Student: What is the target?

Tutor: Serine O-acetyltransferase from Pseudomonadota, an enzyme of cysteine biosynthesis, or possibly one domain of it. The site is mostly helical, with nonpolar side chains among lysines and arginines, plus a loop at the N-terminus.

Student: The target sequence is MRGIKKVVKFLLFPGFRVEIYIRLLCHNREKGNMRAASFFSQRLRLYGLHISPKAKISKSVKFRHPTALVIGEGVVIEDDVIVYQSVTLGGANIGDGKKGRYPVVGSGTVIFSGVAIIGDVKIGRNCVIGANSVVKSDVPDSSVAVGSPARVVKRLK

The starting design, a 67-residue minibinder, is DEEEKFPYGLSEKQKKYFKKNPGAYLKFIIKELKKEGYSKEQIKEAEFLFKEAMSMPGSEEAFEILN

Modelled complex:
Amino acid sequence: MRGIKKVVKFLLFPGFRVEIYIRLLCHNREKGNMRAASFFSQRLRLYGLHISPKAKISKSVKFRHPTALVIGEGVVIEDDVIVYQSVTLGGANIGDGKKGRYPVVGSGTVIFSGVAIIGDVKIGRNCVIGANSVVKSDVPDSSVAVGSPARVVKRLK
Amino acid sequence: DEEEKFPYGLSEKQKKYFKKNPGAYLKFIIKELKKEGYSKEQIKEAEFLFKEAMSMPGSEEAFEILN
Repeated sequence: MRGIKKVVKFLLFPGFRVEIYIRLLCHNREKGNMRAASFFSQRLRLYGLHISPKAKISKSVKFRHPTALVIGEGVVIEDDVIVYQSVTLGGANIGDGKKGRYPVVGSGTVIFSGVAIIGDVKIGRNCVIGANSVVKSDVPDSSVAVGSPARVVKRLK
Repeated sequence: DEEEKFPYGLSEKQKKYFKKNPGAYLKFIIKELKKEGYSKEQIKEAEFLFKEAMSMPGSEEAFEILN
């Protein structure tokens, strides 16, 4: 399988296929081709992924077990962030993405399963957001936050 | 060298040819899947998804990402 490994993964492995669809969504948004971006956004819904074509997701973001994701309009996810399943990133109210009130996730952060980050919330770099946490306030760089509502419980050096 | 007989990845010549000839690319993929022992059902699914992918917007970008 040496010369075609990626195309075979796309054709036979839905997890990899979803990653490619997310990359195509983001690529077409950057090019201004919103018809194509919306196509991939709608295709992703078939896999339980509700990712706005107006979200800004770095190409180096990794999705682990991607299912039941919600990533709203205007959300920013920076380089090398890892996102687990059942994560919700979105504004607190209808239209908040257009008004600049959306989550921003700093580089290198890990968002474990079931996390909700809601509203105008800035997550710092290299953070860990523990599973099933509800984050409504900013999290400083290099922090572990857990709970509902989430609180910083540890600094990572 | 014997190592040059089995280059890792598609050559630039192969990429150019397959980009212009998706039917040939599909036949190549099917041949490789049979060689690796994939089931008849898996190969059928791959063929279906390949054809669907060729009809989507951004098929050129998908080709570049996958190769």

How do they fit together?

Tutor: The binder's first loop and second helix meet the target's N-terminal stretch, including I4, V7 and V8. Its third helix covers target L11 and L12, the following loop reaches F39 and F40, and its fourth helix lies against F10, I20 and L24. All structures and binding effects here come from prediction rather than measurement. Each step makes substitutions in the baseline, the best design so far.

Student: We begin with F6L. Binder F6, in the first loop, makes a backbone hydrogen bond to target R2. What happens?

Tutor: The score is essentially unchanged, and the baseline stays. Leucine rests against target R2 and K5 instead, while binder E32 gains a hydrogen bond to the backbone of target M1. These changes may offset one another.

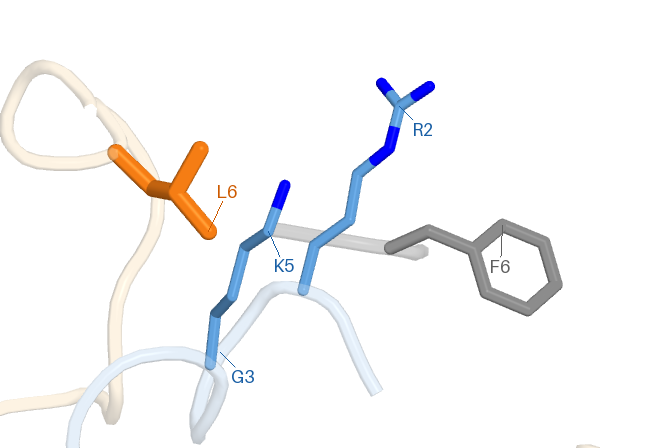
Close-up of F6L near target R2, G3 and K5, with the old binder laid onto the new pose, the old side chain gray, the new one orange and target residues blue. Dashes in these pictures mark polar contacts in a single prediction; a bond that most other predictions lack is treated as absent in the text.

Student: E52R reverses a charge in the third helix, where glutamate forms a salt bridge with target R43.

Tutor: Predicted affinity is about the same, so E52 stays. Arginine puts like charges close together, and the binder loses contacts with target R17 and Y21. The bridge apparently contributes little, perhaps because water competes for both partners.

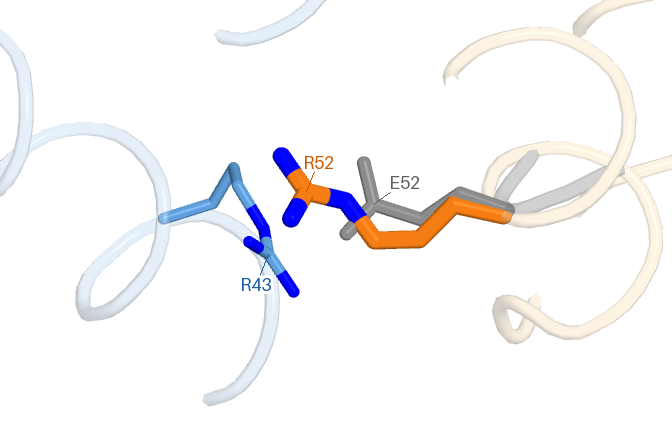
Close-up of E52R with target R43.

Student: What about M56F? This loop methionine lies against target Y21, F39 and F40.

Tutor: It outperforms in silico and becomes the baseline. Phenylalanine keeps those partners and adds target R43. Binder I29 and L49 also pick up target L11 and F10, respectively, though binder A53 eases off F10. A flat, rigid ring probably suits this aromatic patch better than a flexible chain.

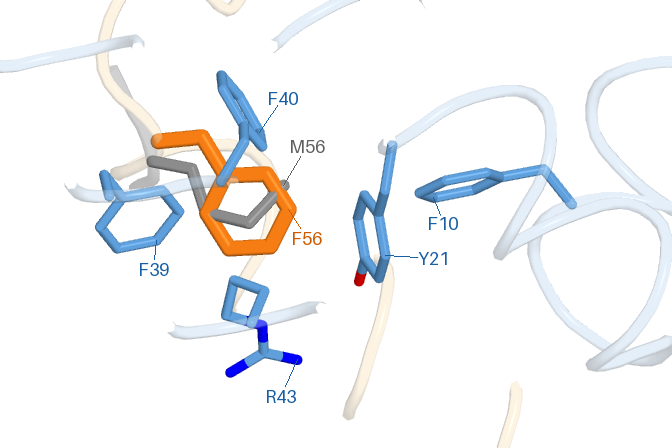
Close-up of M56F with target F10, Y21, F39, F40 and R43.

Student: Next come A46R, A53Q and L66I. In the third helix, A46 touches target L11 and L12, and A53 grazes F10. In the fourth, L66 nestles among target K6, V7, F10, F16 and I20.

Tutor: The calculation strongly disfavors the set, and no reliable binding arrangement emerges. Long polar side chains may crowd a nonpolar surface, or isoleucine may fit poorly, but these causes can't be separated.

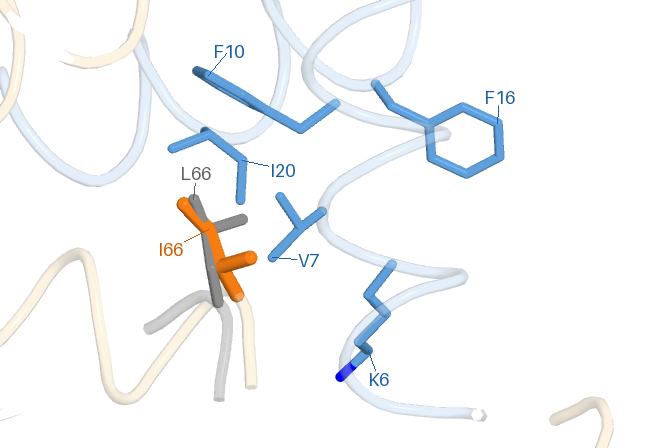
Close-up of L66I with target K6, V7, F10, F16 and I20.

Student: And Y25H, L33V and I65T? In the second helix, Y25 brushes target I4 and V7, and L33 contacts V8. I65, in the fourth, sits on target R23 and L24.

Tutor: That design is far inferior by the score. The binder shifts: H25 only skims target I4, V33 moves to L12, and T65 hydrogen-bonds to R23. Despite new contacts from the third helix, the first loop loses packing on target R2 and G3. Smaller, partly polar replacements may seat the binder less well.

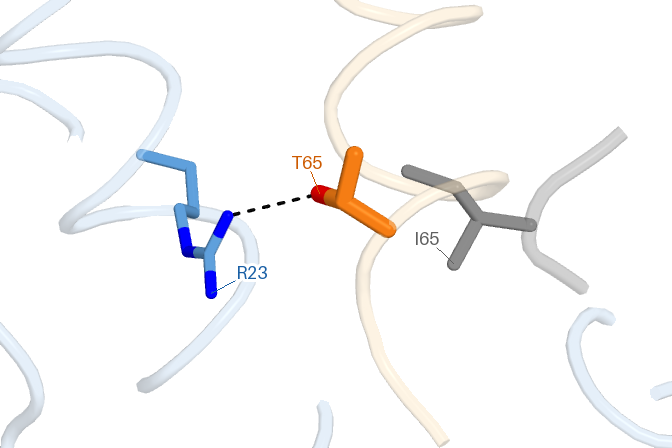
Close-up of I65T with target R23, the old binder laid onto the new pose.

Student: Take A46S, L49A and L66V. A46 meets target L11 and L12, L49 covers target F10, L11 and R17, and L66 occupies the pocket around F10.

Tutor: Predicted affinity is much lower, and the binder's placement becomes uncertain. Trimming both leucines and adding a hydroxyl plausibly weakens the nonpolar core of the interface.

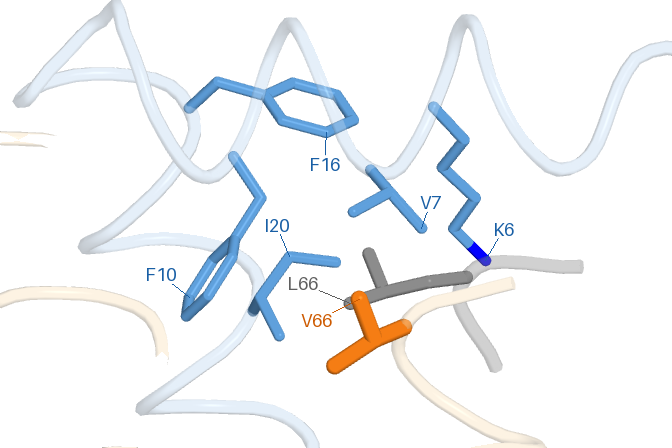
Close-up of L66V with target K6, V7, F10, F16 and I20.

Student: How do G9A, E36M and E45D fare? G9 skims target G3, E36 touches target M1 and hydrogen-bonds to its backbone, and E45 grazes target L12.

Tutor: They underperform in silico. A9 lightly meets target M1, R2 and G3, but M36 and D45 hold no lasting contact, and binder I29 leaves target I4 and V7. Losing that packing and the hydrogen bond may explain it.

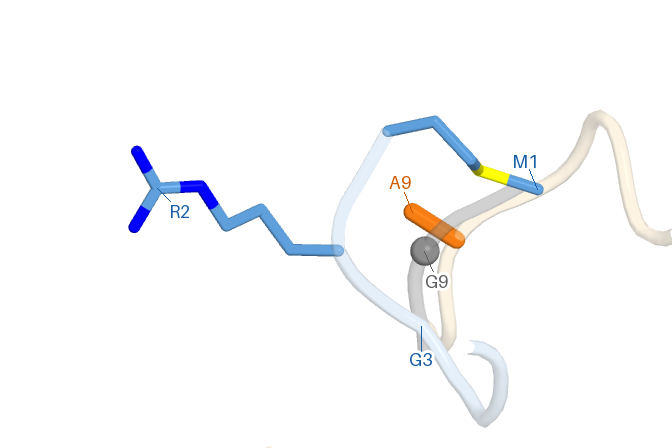
Close-up of G9A with target M1, R2 and G3.

Student: Y25F and E32R both lie in the second helix. Y25 brushes target I4 and V7, and E32 leans on I4.

Tutor: The pair is heavily disfavored by the calculation. F25 sits more firmly on those residues and R32 still reaches I4, but binder E36 and E61 lose packing on target M1 and H27. Added positive charge near a basic stretch could be responsible, though neither substitution is tested alone.

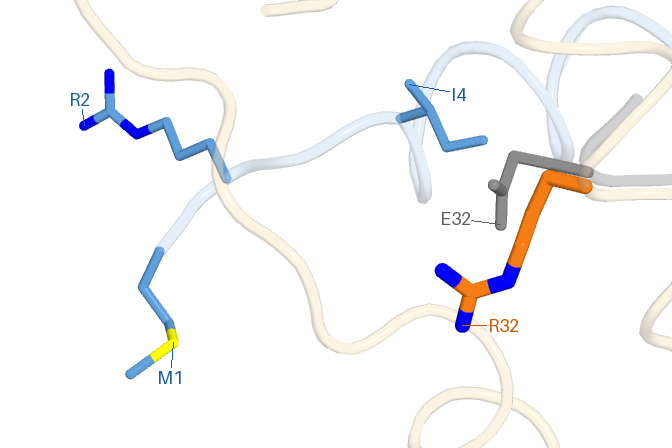
Close-up of E32R with target M1, R2 and I4.

Student: What does N67M do? The binder's terminal asparagine hardly touches target G3.

Tutor: Predicted affinity is lower. Methionine is just as loosely engaged. Binder F6 gains target I4 and V8 while binder Y8 and I29 lose contacts, but the local picture offers no clear cause.

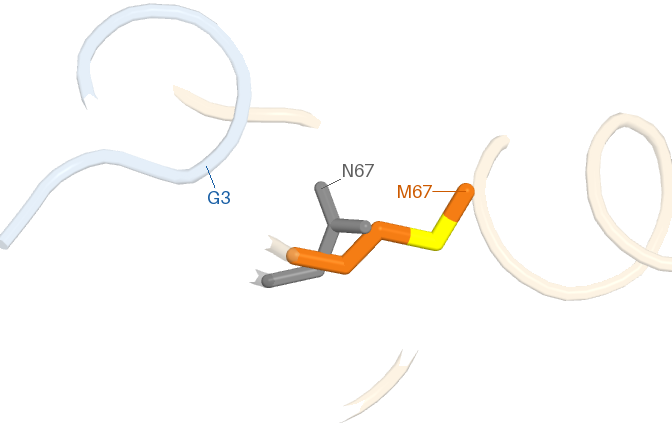
Close-up of N67M with target G3.

Student: Consider P7Y, G9L and Y25G. P7 has no stable partner, G9 skims target G3, and Y25 brushes target I4 and V7.

Tutor: The combination underperforms badly in silico. The binder docks differently, with Y7 against target M1 and K5, and L9 and G25 disengaged. Replacing proline and glycine may reshape the loop, and a new glycine may loosen the helix.

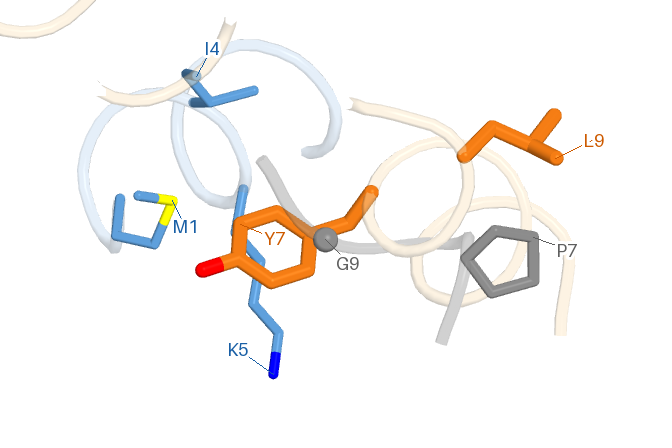
Close-up of P7Y and G9L with target M1, I4 and K5, the old binder laid onto the new pose.

Student: Then G9H, F56I and L66I? G9 is by target G3, F56 is on the aromatic patch, and L66 is in its pocket.

Tutor: They are much inferior by the score, with no trustworthy model of the complex. Isoleucine branches close to the backbone, so it may reproduce neither the ring's flat surface nor leucine's reach.

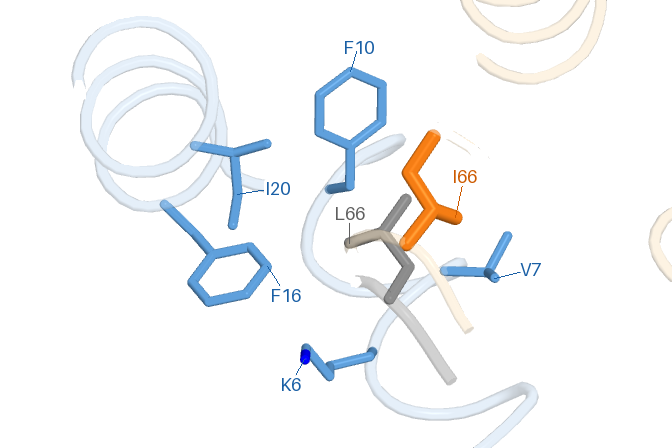
Close-up of L66I with target K6, V7, F10, F16 and I20.

Student: Q42I changes a third-helix glutamine that only grazes target L12.

Tutor: Predicted affinity is far lower. Isoleucine also only grazes L12, while binder Y8, L10 and I29 lose packing on target R2, G3 and L11, respectively. The contacts don't explain why this substitution has such a large effect.

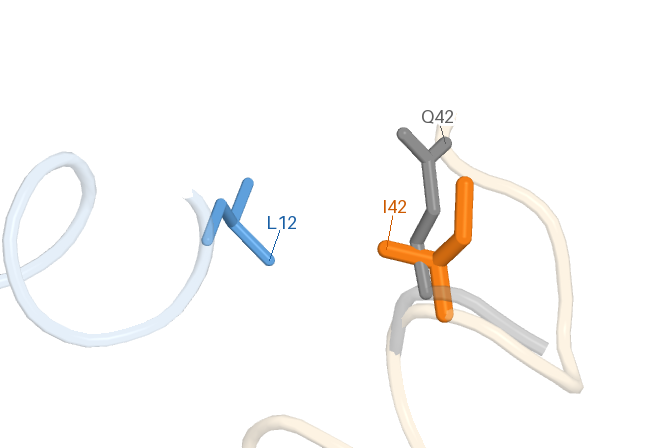
Close-up of Q42I with target L12.

Student: What of A46D with L66W? The alanine faces target L11 and L12, and the leucine sits among V7, F10 and their neighbors.

Tutor: The calculation disfavors them sharply and leaves the docking unresolved. Burying a carboxylate against leucines is probably costly, and tryptophan may overfill the pocket.

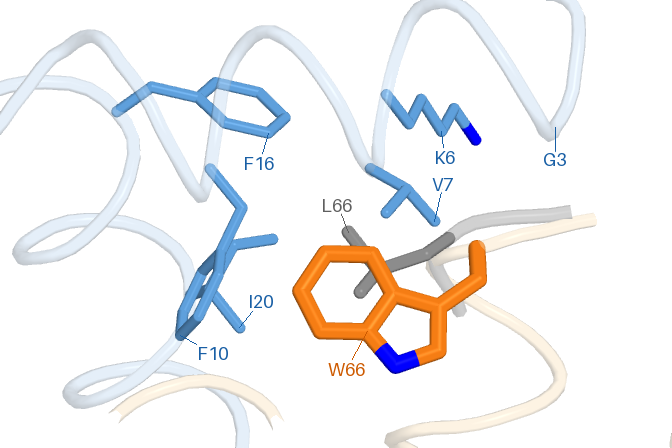
Close-up of L66W with target G3, K6, V7, F10, F16 and I20.

Student: Now F50Y and L66M. F50, in the third helix, presses on target L11, and L66 fills the pocket by target F10.

Tutor: Together they underperform by a wide margin in silico, and no dependable pose results. Tyrosine's hydroxyl may lack a partner, or methionine may hold the pocket less firmly.

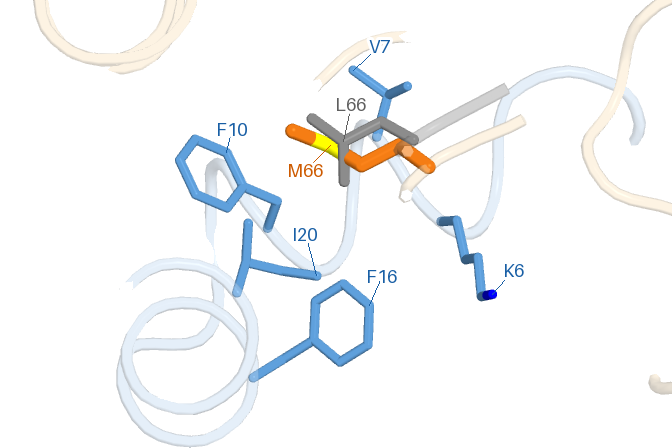
Close-up of L66M with target K6, V7, F10, F16 and I20.

Student: And L66M with Y8R and E32K? Besides L66's pocket, this involves Y8, which lies on target R2 and shares a backbone hydrogen bond with G3, and E32, which touches target I4.

Tutor: This set is far inferior by the score, and its placement is unreliable too. The new positive charges may be repelled by target R2, K5 and K6, though L66M could also contribute.

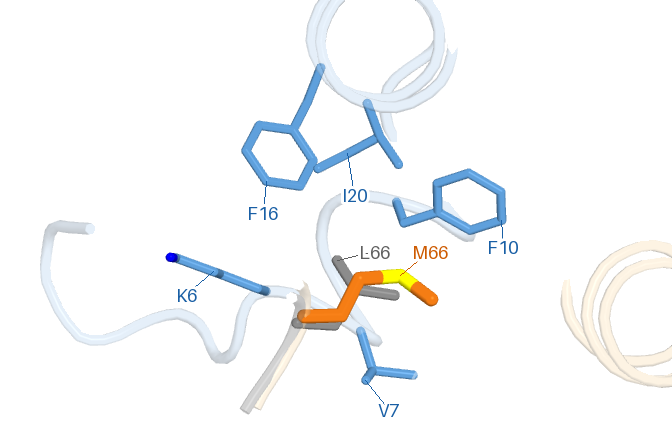
Close-up of L66M with target K6, V7, F10, F16 and I20.

Student: Y8E puts an acid at that same loop position, where tyrosine contacts target R2 and G3.

Tutor: The calculation shows no real preference, so Y8 stays. Glutamate merely skims target G3. Either the tyrosine's contacts matter little, or negative charge near the basic stretch compensates.

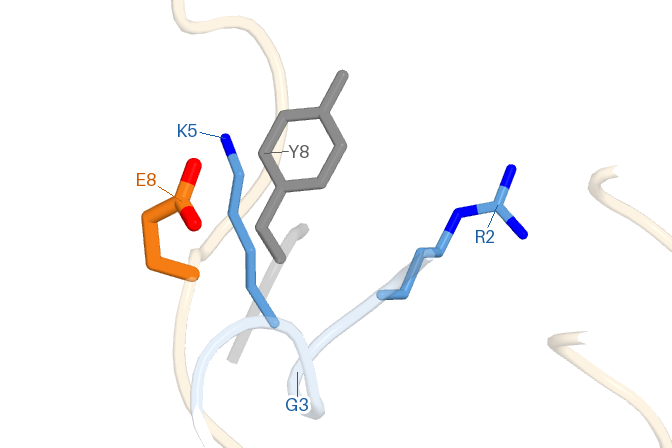
Close-up of Y8E with target R2, G3 and K5.

Student: How about A46L and F50L? Both original residues touch target L11, and A46 also touches L12.

Tutor: Predicted affinity falls steeply, and the binder finds no convincing position. Both replacements are nonpolar, so shape is the likely problem: leucine may be too large at 46, too small at 50, or both.

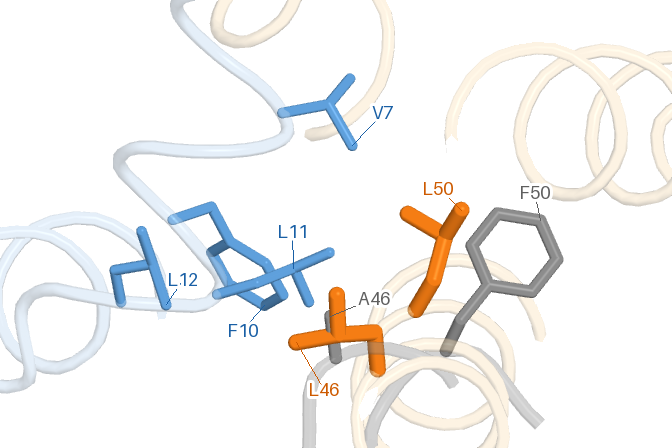
Close-up of A46L and F50L with target V7, F10, L11 and L12.

Student: Next are G58A, I65M and N67M. G58, in a loop, has no steady partner, I65 sits on target R23 and L24, and N67 hardly touches target G3.

Tutor: The trio is superior by the score and joins F56 in the baseline. A58 lightly meets target N28, N33 and A36, M65 keeps R23 and L24, and M67 makes no lasting contact. Binder I29 and E61 lose packing on target L11 and H27. Since N67M alone is disfavored, the gain may come from a stiffer loop or a better fit at 65.

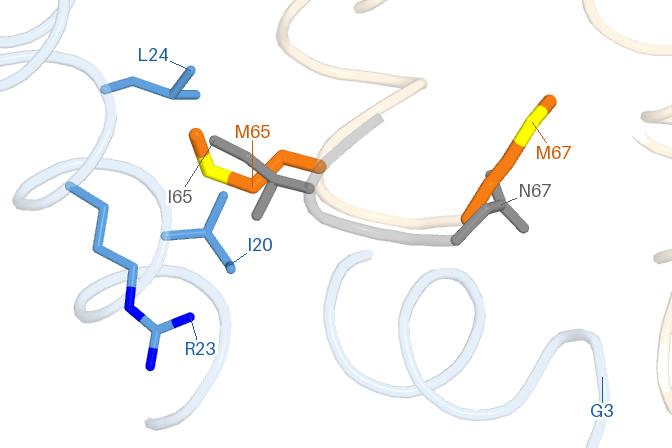
Close-up of I65M and N67M with target G3, I20, R23 and L24.

Student: And G9A with A62L? G9 skims target G3, and A62, in the fourth helix, contacts target L24.

Tutor: The calculation favors the pair, and both are kept. L62 spans target F10 and L24, A9 brushes M1, R2 and G3, and binder E61 gains a hydrogen bond to target N28. Leucine plausibly fills spare nonpolar space, though its effect isn't isolated from that of G9A.

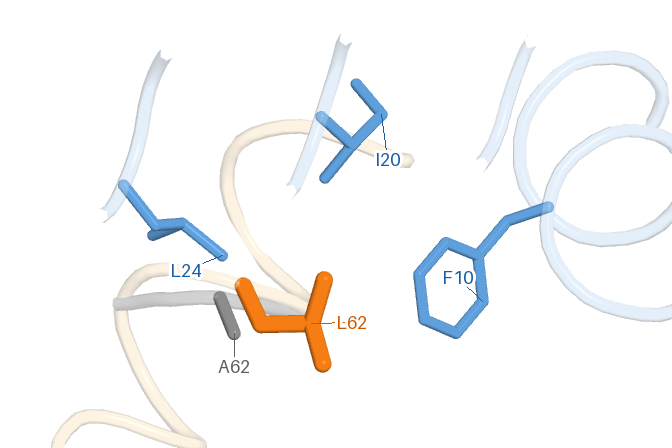
Close-up of A62L with target F10, I20 and L24.

Student: Which design is best overall?

Tutor: This latest one, carrying G9A, M56F, G58A, A62L, I65M and N67M. It far outperforms the start in silico, and its interface is predicted with confidence.

Its sequence is DEEEKFPYALSEKQKKYFKKNPGAYLKFIIKELKKEGYSKEQIKEAEFLFKEAMSFPASEELFEMLM

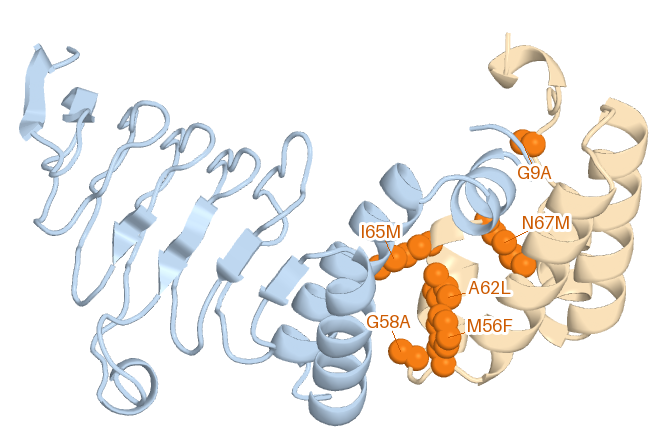
The whole final complex, with the target pale blue, the binder pale orange and side chains that differ from the start as orange spheres.

Student: So what does this target want from a binder?

Tutor: The predictions favor closely fitted nonpolar side chains. The clearest case is phenylalanine at binder position 56, against target Y21, F39 and F40. Around target F10, L11 and L12, they favor keeping the binder's small A46 with L49 and F50. In its fourth helix, they favor L66 in the pocket, L62 across target F10 and L24, and M65 on R23 and L24. Apart from position 56, that evidence comes from combined substitutions.

Binder I29 and L33 cover target I4, V7 and V8, and E61 pairs with target K31, while E52 and Y8 each tolerate the single substitution tried. The predictions argue against bulk or polarity at 46, replacing L66, and adding positive charge near the target's basic N-terminus. They also disfavor Q42I and N67M on their own, so a nonpolar side chain that gains no contact is no sure improvement.